The target is a bacterial HIRAN domain-containing protein, and the binder is an antibody Fv directed at a site made of helical residues, neighbouring loops and a little strand.

Target sequence: MNTMQYQPSRHIMDFHLAGFAYCDGLDVIEELRLGQAVQLVREEGNPHDPDAVAVLYKNTKIGYVPAQYNGLFSTLLYYGHGDILEARIQMVNLETHPERQFRVVVKVTDARGDVGA

Starting design: VH: QVQLVQSGAEVKKPGASVKVSCKAFGYTSLAYSIHWVRQAPGQGLEWVGWIHMLMVFENYAQKFQGRVTMTRDTSISTAYMELSRLRSDDTAVYYCARSKGGRVKRMIWGQGTMVTVSS VL: DIQMTQSPSSVSASVGDRVTIACRASESVGSYLNWYQQRPGKAPQLLIYAASKLASGVPSRFSGSGSGTDFTLTINSLQPEDFATYYCQQLNPPSITFGGGTKLEIK

Predicted complex (target, then binder):
Amino acid sequence: MNTMQYQPSRHIMDFHLAGFAYCDGLDVIEELRLGQAVQLVREEGNPHDPDAVAVLYKNTKIGYVPAQYNGLFSTLLYYGHGDILEARIQMVNLETHPERQFRVVVKVTDARGDVGA
Amino acid sequence: QVQLVQSGAEVKKPGASVKVSCKAFGYTSLAYSIHWVRQAPGQGLEWVGWIHMLMVFENYAQKFQGRVTMTRDTSISTAYMELSRLRSDDTAVYYCARSKGGRVKRMIWGQGTMVTVSS
Amino acid sequence: DIQMTQSPSSVSASVGDRVTIACRASESVGSYLNWYQQRPGKAPQLLIYAASKLASGVPSRFSGSGSGTDFTLTINSLQPEDFATYYCQQLNPPSITFGGGTKLEIK
């Protein structure tokens, strides 16, 4: 008997997407909508920040986690815990300053085992 | 068919401004950029800047910072380039060109607009 | 802005010849490099995108190679319609810059 246990996702951080102008987000701009999933990927060898965490939409790099927030994610990804992270587009406003046009929310799987109580 | 149609030739005196328009036909989406490229008689191509038609996103070549303004009117699918404080070396054909995405796999060019600056 | 240096500035060649045009960027542009052909009195036309990929409708005698800072356009077996000016263009976001051009003339 195979039982799949639900594990809730908890909010841990949200931020404005950094560096959109330096990435390929214009290639997918029409698909970048509220609620769309994105991936956090560690960018080893980044000459500007060894802890850089890129944000991807369907294998297209659209920007970065801001450097002030990237340490937790860089560490989790380095040790192979990317599967507990869920990142989604939280806000799209194409008529504001480019640095404030996109927000990303990140949630983490809550694996504490107190089911039903 | 997809095409870009530019406004007609302009003759200006030094110190004046010029505003060139670029109207897009045959497009169903505003998710594209309009580049402005100029070419002086007998010279090479020079990128002036670009503006995105869907989002607030534009960039100008350093040489033109402070003298160029790119705007758009999305209701009529038209982009504009305005160049101020004209001088004789601004005499050129000004092209608009459409691209989609940051990687330009296709480029559609307007017919060009001759701007002549003479005293 | 990234500077693009194109060489040679002009070349004379005959129909059937092979011609190579070089383009160098002042810093790495990865594969964000396009090549354009411009005939007299006409708007430029895209030949090569992403350094090496042929644009739609471009004959296979055109090829592009390179990455980073050094790029090459090669035209095999020149045809009469190939006598034009060629430009490289870097598009490493957000910067865009053209090379100075190479005029290809009939010998």
């Amino acid at each position: 008997m195979n039982t799949m246990q639900y594990q809730p996702s908890r909010h841990i951080m949200d931020f404005h997407l950094a560096g959109f102008a330096y990435c390929d987000g214009l290639d997918v701009i029409e698909e970048l909508r509220l609620g769309q999933a994105v991936q956090l990927v560690r960018e080893e060898g980044n000459p500007h920040d060894p802890d850089a965490v890129a944000v991807l939409y369907k294998n297209t790099k659209i920007g970065y986690v801001p450097a002030q927030y990237n340490g937790l994610f860089s560490t989790l990804l380095y040790y192979g815990h990317g599967d507990i992270l869920e990142a989604r587009i939280q806000m799209v406003n194409l008529e504001t300053h480019p640095e404030r046009q996109f927000r990303v929310v990140v949630k983490v799987t809550d694996a504490r085992g107190d089911v039903g109580a | 068919q997809v095409q870009l149609v530019q406004s007609g030739a302009e003759v200006k005196k030094p110190g004046a401004s010029v505003k060139v328009s670029c109207k897009a036909f045959g497009y169903t989406s505003l998710a594209y950029s309009i580049h402005w490229v100029r070419q002086a008689p007998g010279q090479g191509l020079e990128w002036v800047g670009w503006i995105h038609m869907l989002m607030v996103f534009e960039n100008y070549a350093q040489k033109f910072q402070g003298r160029v303004t790119m705007t758009r009117d999305t209701s009529i699918s038209t982009a504009y380039m305005e160049l101020s404080r004209l001088r004789s070396d601004d005499t050129a054909v000004y092209y608009c060109a459409r691209s989609k995405g940051g990687r330009v796999k296709r480029m559609i060019w307007g017919q060009g607009t001759m701007v002549t600056v003479s005293s | 802005d990234i500077q693009m240096t194109q060489s040679p500035s002009s070349v004379s060649a005959s129909v059937g010849d092979r011609v190579t045009i070089a383009c160098r960027a002042s810093e790495s542009v990865g594969s964000y490099l396009n090549w354009y052909q411009q005939r007299p009195g006409k708007a430029p036309q895209l030949l090569i995108y992403a350094a090496s990929k042929l644009a739609s409708g471009v004959p296979s005698r055109f090829s592009g190679s390179g990455s980073g800072t050094d790029f090459t356009l090669t035209i095999n077996s020149l045809q009469p319609e190939d006598f034009a000016t060629y430009y490289c263009q870097q598009l490493n976001p957000p910067s865009i810059t053209f090379g100075g051009g190479t005029k290809l003339e009939i010998k």

Numbering is sequential along each chain; binder residues carry VH or VL, and unprefixed residues belong to the target. The site has a largely hydrophobic patch, including F20, A21, L26, I29, L94 and F102, alongside the acidic D24, D27 and E30. Every structure and outcome here is a prediction about the interface, with no experiment behind it. Each variant is made from the incumbent, the best design so far, and compared with it.

Q: What does VH M55I, in CDR-H2, do to the starting design?

A: It scores about level with the start, which remains the incumbent. The methionine rests against F20, I29, L94 and F102. Isoleucine keeps I29 and L94 but trades the two phenylalanines for L26 and Q101, while VH L54 picks up I29. One set of greasy contacts appears to stand in for another.

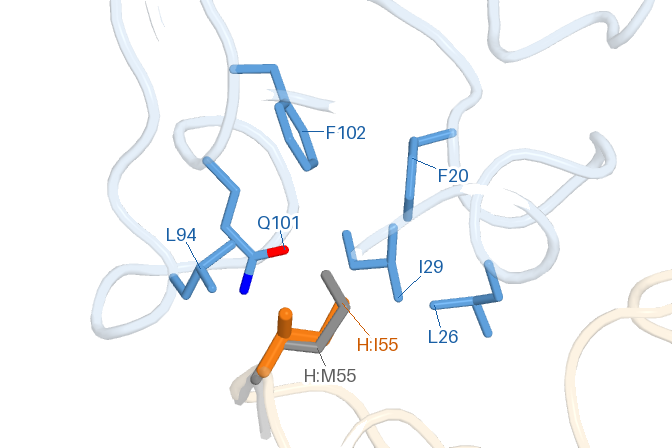
VH M55I beside F20, L26, I29, L94, Q101 and F102, with the old side chain gray, the new one orange and target residues blue. Here and below, any dashes link polar atoms that lie close in one sampled model; the description keeps to bonds found in a majority of the models.

Q: How do VH F57V and VH R103N fare together?

A: The pair scores far below the incumbent. VH F57 lies against F20, A21 and L26, and VH R103, in CDR-H3, forms a salt bridge with D24. Valine has less reach and asparagine has no charge, so either could hurt, but the variant cannot be placed reliably on the target.

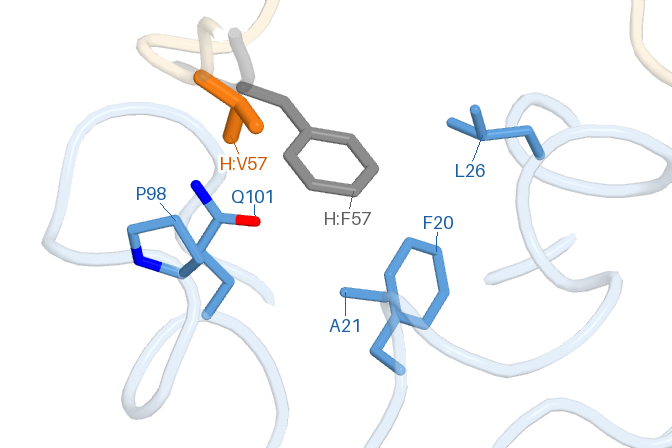
VH F57V, laid onto the incumbent's pose, near F20, A21 and L26.

Q: Suppose two CDR-H3 neighbours change, with VH G102M and VH R103G?

A: This variant scores far below the incumbent, and its binding geometry is uncertain. In the incumbent, the backbone of VH G102 hydrogen-bonds to D27, next to the arginine's salt bridge. The mutations add bulk at one position and remove a positive charge at the other, and their effects cannot be separated.

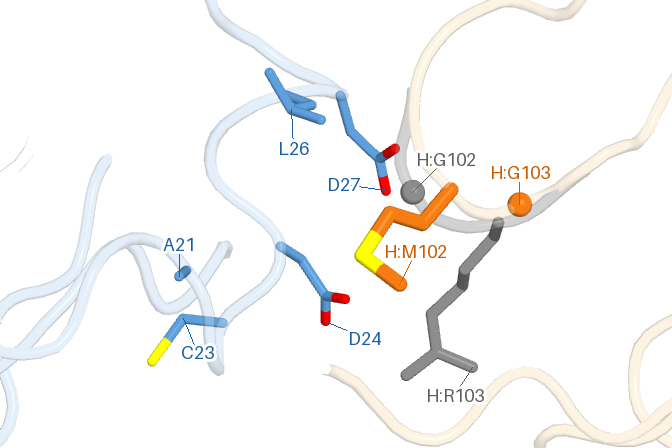
VH G102M and VH R103G, overlaid on the incumbent's pose, with C23, D24, L26 and D27.

Q: What about VH F57L alone?

A: It scores above the start and becomes the incumbent. Leucine keeps the phenylalanine's contacts with F20 and L26, gives up A21 and reaches P98. An aromatic ring is evidently unnecessary here, and a smaller, branched hydrocarbon may fit the surface more comfortably.

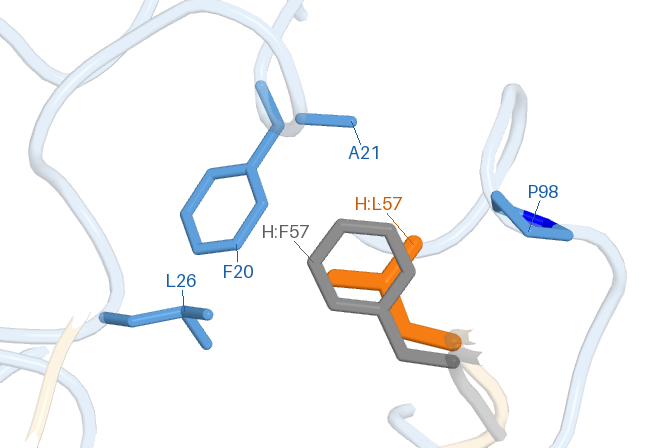
VH F57L among F20, A21, L26 and P98.

Q: From there, where do VH L57W and VH R103E lead?

A: They score far below the incumbent, with no dependable model of the complex. Tryptophan may crowd the space that leucine occupies by F20, L26 and P98. Glutamate replaces the positive partner of D24 with a like charge, which could repel it. Either or both may be responsible.

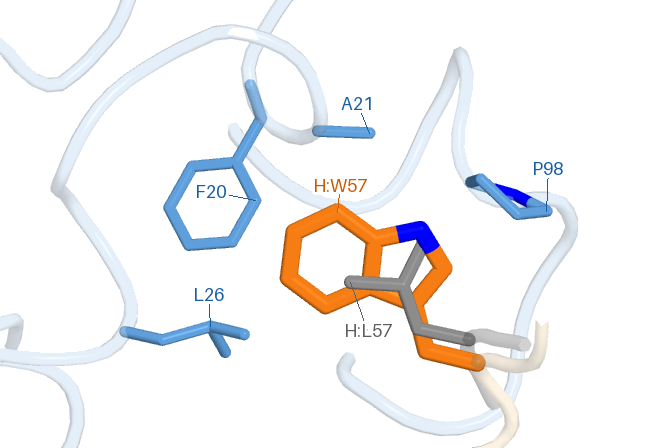
VH L57W, superimposed on the incumbent's pose, beside F20, A21, L26 and P98.

Q: What happens when VH M55P is paired with VL G30N?

A: The result scores far below the incumbent, and its placement is unreliable. VL G30, in CDR-L1, has no steady contact to lose, whereas VH M55 sits on the hydrophobic patch. Proline shortens that side chain and constrains the backbone, making it the likelier cause, although it is not tested alone.

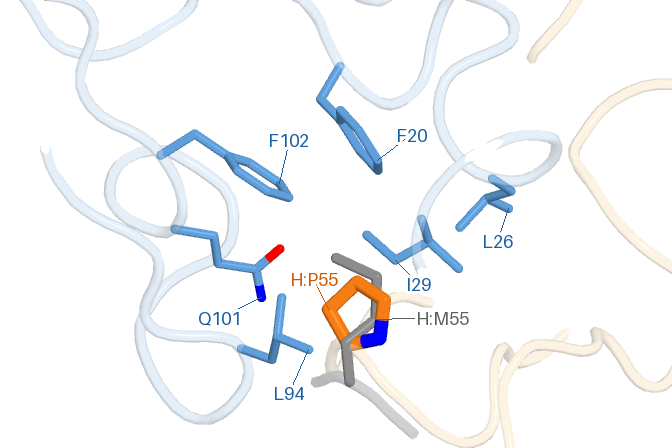
VH M55P with F20, L26, I29, L94, Q101 and F102.

Q: And VH R103N combined with VL P93Q?

A: Together they score far below the incumbent. The mutations remove the arginine that pairs with D24 and a CDR-L3 proline that leans on Y22, and the new contacts cannot be read with confidence. Both variants containing VH R103N fall sharply, which casts suspicion on that mutation without isolating it.

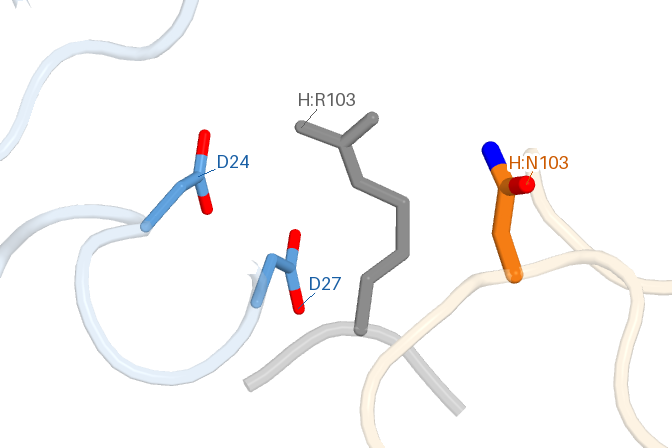
VH R103N, laid onto the incumbent's pose, near D24 and D27.

Q: How does the design respond to VH S29E, in CDR-H1?

A: It scores about the same, so the incumbent stays. Serine hydrogen-bonds to E30, and glutamate instead puts a negative charge close to that acid. The contacts alone would suggest a penalty; perhaps water and side-chain flexibility soften the repulsion.

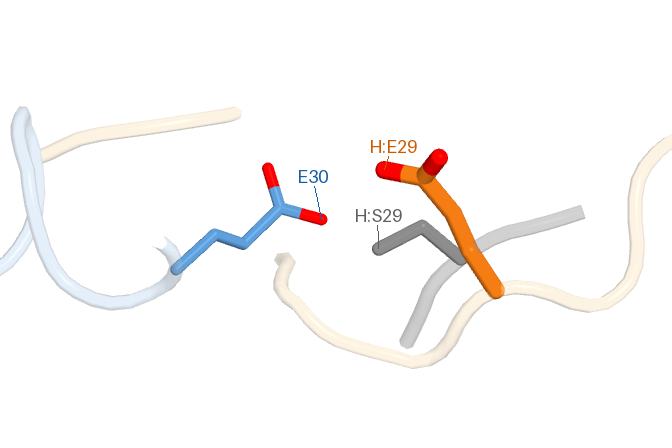
VH S29E next to E30.

Q: What follows from the single mutation VH R103Y?

A: Tyrosine scores far below arginine. The charge that paired with D24 is gone, and no trustworthy bound arrangement emerges. This time the loss belongs to one position. Since the variants with asparagine, glycine and glutamate also fall, a long, positive side chain seems to suit this acidic stretch.

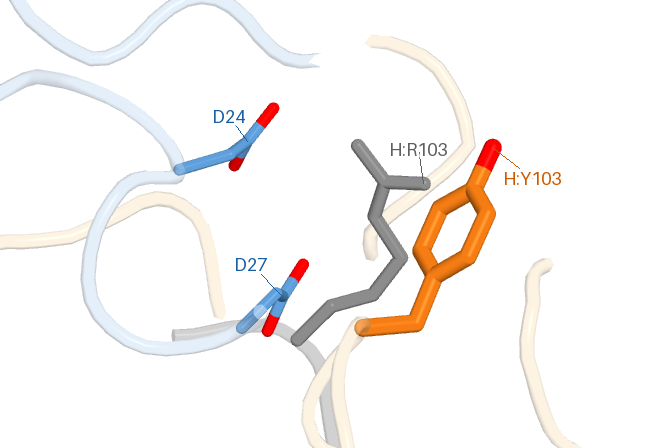
VH R103Y, overlaid on the incumbent's pose, with D24 and D27.

Q: Where does VH L57N stand?

A: It scores far below the incumbent. Leucine nestles against F20, L26 and P98, but asparagine only grazes the first two. The side chains are similar in size, so polarity is the probable cause: an amide gives up water near this patch and gets little in return.

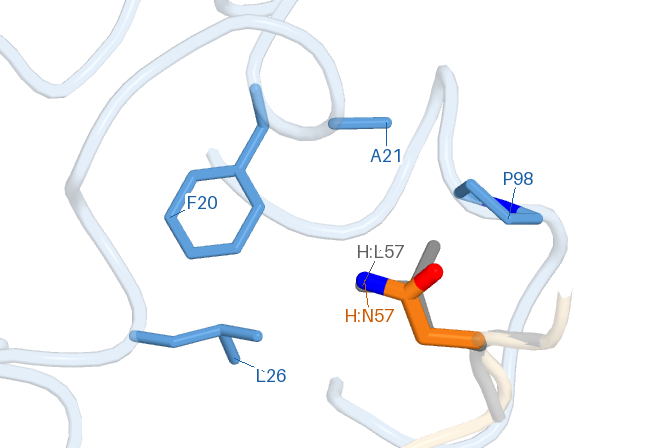
VH L57N facing F20, A21, L26 and P98.

Q: What if VH L57A comes with VL P93L?

A: This variant scores on a par with the incumbent and is not carried forward. Alanine makes no steady contact, while VL L93 rests on Y22 as the proline did. Elsewhere, VH M55 gains L26, VH K100 meets D27, and VH R103 hydrogen-bonds to the backbone of Y22. The hydrogen bonds from VH G102 to D27 and from VL Y32 to D24 disappear. The gains may offset the losses, and a small nonpolar residue at VH 57 may cost less than a polar one, but the second mutation leaves that open.

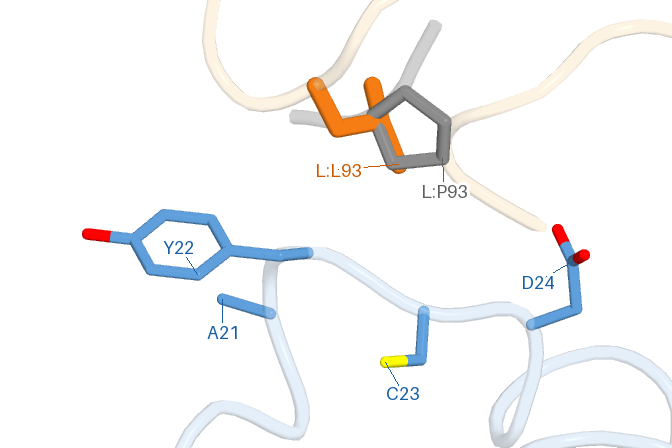
VL P93L beside A21, Y22, C23 and D24.

Q: What is the effect of VH G102N?

A: It scores far above the incumbent and takes its place. Glycine offers only a backbone hydrogen bond to D27. Asparagine keeps that bond, settles against D24 and L26, and adds a hydrogen bond to the backbone of L26. A compact polar side chain apparently fills unused space where hydrogen-bonding partners are within reach.

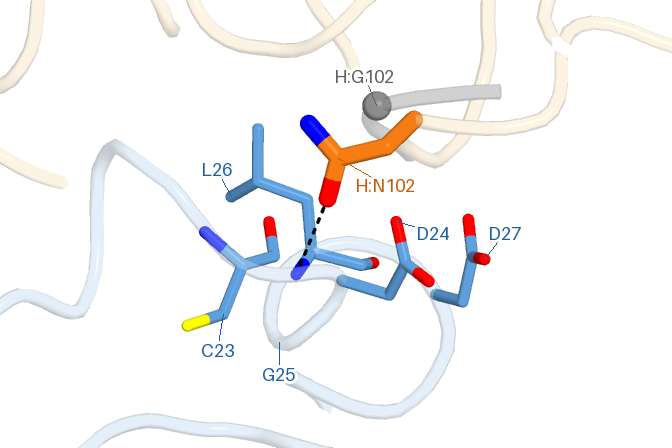
VH G102N along C23, D24, G25, L26 and D27.

Q: On that background, how do VH S33T and VH M55I perform?

A: The pair scores above the incumbent, and both mutations are kept. At VH 33, threonine only brushes L26, as serine did. VH I55 retains F20, L94 and F102 and exchanges I29 for Q101, while VH L54 takes up I29 and VH L57 adds A21. VH N102 lets go of L26 and bonds to the backbone of C23, and VH K100 loses its salt bridge with E30.

A closer fit across CDR-H2 could explain the gain. However, VH M55I alone made little difference to the starting design, so neither mutation can claim the credit.

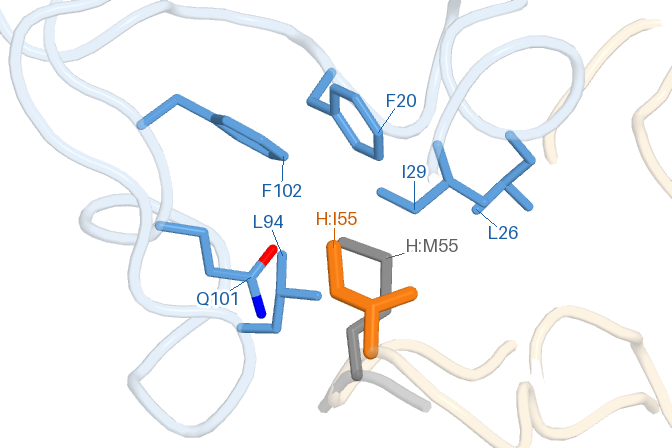
VH M55I amid F20, L26, I29, L94, Q101 and F102.

Q: What comes of VH S29L together with VH L57N?

A: The combination scores far below the incumbent and has no reliable position on the target. VH S29 by now only skims E30, whereas VH L57 contacts F20, A21, L26 and P98. VH L57N caused a large drop by itself earlier, so it probably accounts for much of this one.

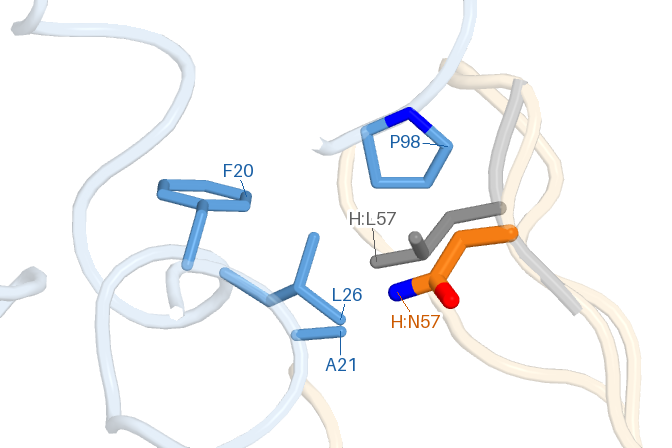
VH L57N, superimposed on the incumbent's pose, near F20, A21, L26 and P98.

Q: How does VH N102R compare?

A: Arginine scores below asparagine, and the incumbent stands. It keeps the backbone hydrogen bond to D27 and forms a salt bridge with D24, but loses the snug contact with D24 and the bond to the backbone of C23. Next door, VH R103 trades its backbone bond to D27 for a salt bridge with that residue and a hydrogen bond to T60. The extra charge pairs seem not to repay the loss of the small amide's fit.

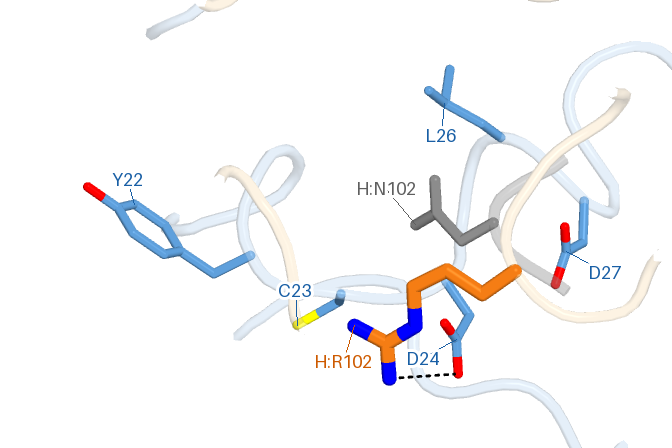
VH N102R with Y22, C23, D24, L26 and D27.

The best design overall carries VH S33T, VH M55I, VH F57L and VH G102N. It scores far above the start, and its interface is predicted with confidence.

Final design: VH: QVQLVQSGAEVKKPGASVKVSCKAFGYTSLAYTIHWVRQAPGQGLEWVGWIHMLIVLENYAQKFQGRVTMTRDTSISTAYMELSRLRSDDTAVYYCARSKGNRVKRMIWGQGTMVTVSS VL: DIQMTQSPSSVSASVGDRVTIACRASESVGSYLNWYQQRPGKAPQLLIYAASKLASGVPSRFSGSGSGTDFTLTINSLQPEDFATYYCQQLNPPSITFGGGTKLEIK

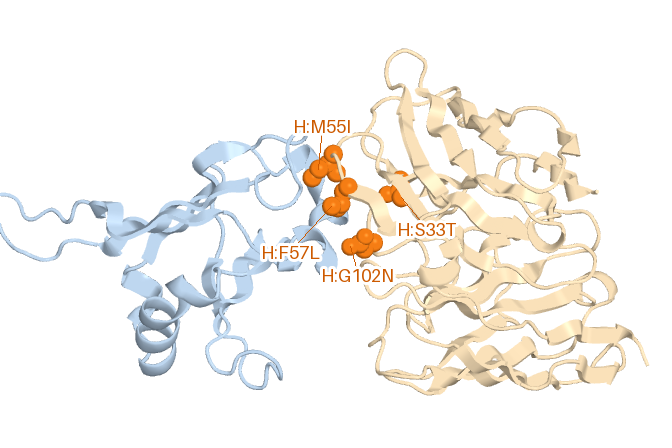
The whole final complex, with the target pale blue, the binder pale orange and the side chains that differ from the start as orange spheres.

The predictions favor a binder that meets each part of this site with matching chemistry. On the hydrophobic patch, CDR-H2 does best with medium-sized nonpolar side chains: isoleucine or methionine at VH 55 against F20, L94 and F102, and leucine at VH 57 against F20, A21, L26 and P98. Beside them, VH L54 covers I29 and L94, and the backbone of VH V56 hydrogen-bonds to L94 and Q101, although neither position is varied.

Along the acidic stretch, the predictions favor asparagine at VH 102, bonding to C23, D24 and D27, and arginine at VH 103. That arginine pairs with D24 at the start but lies against D27 in the final design, so its value may go beyond any one salt bridge. VL Y32 on D24, with VL P93 and VL P94 on Y22, rounds out the modelled interface.

The clearest things to avoid are a polar amide at VH 57 and the loss of VH R103, followed by arginine in place of VH N102. Proline at VH 55 and tryptophan at VH 57 are also suspect, though each is seen only alongside another mutation.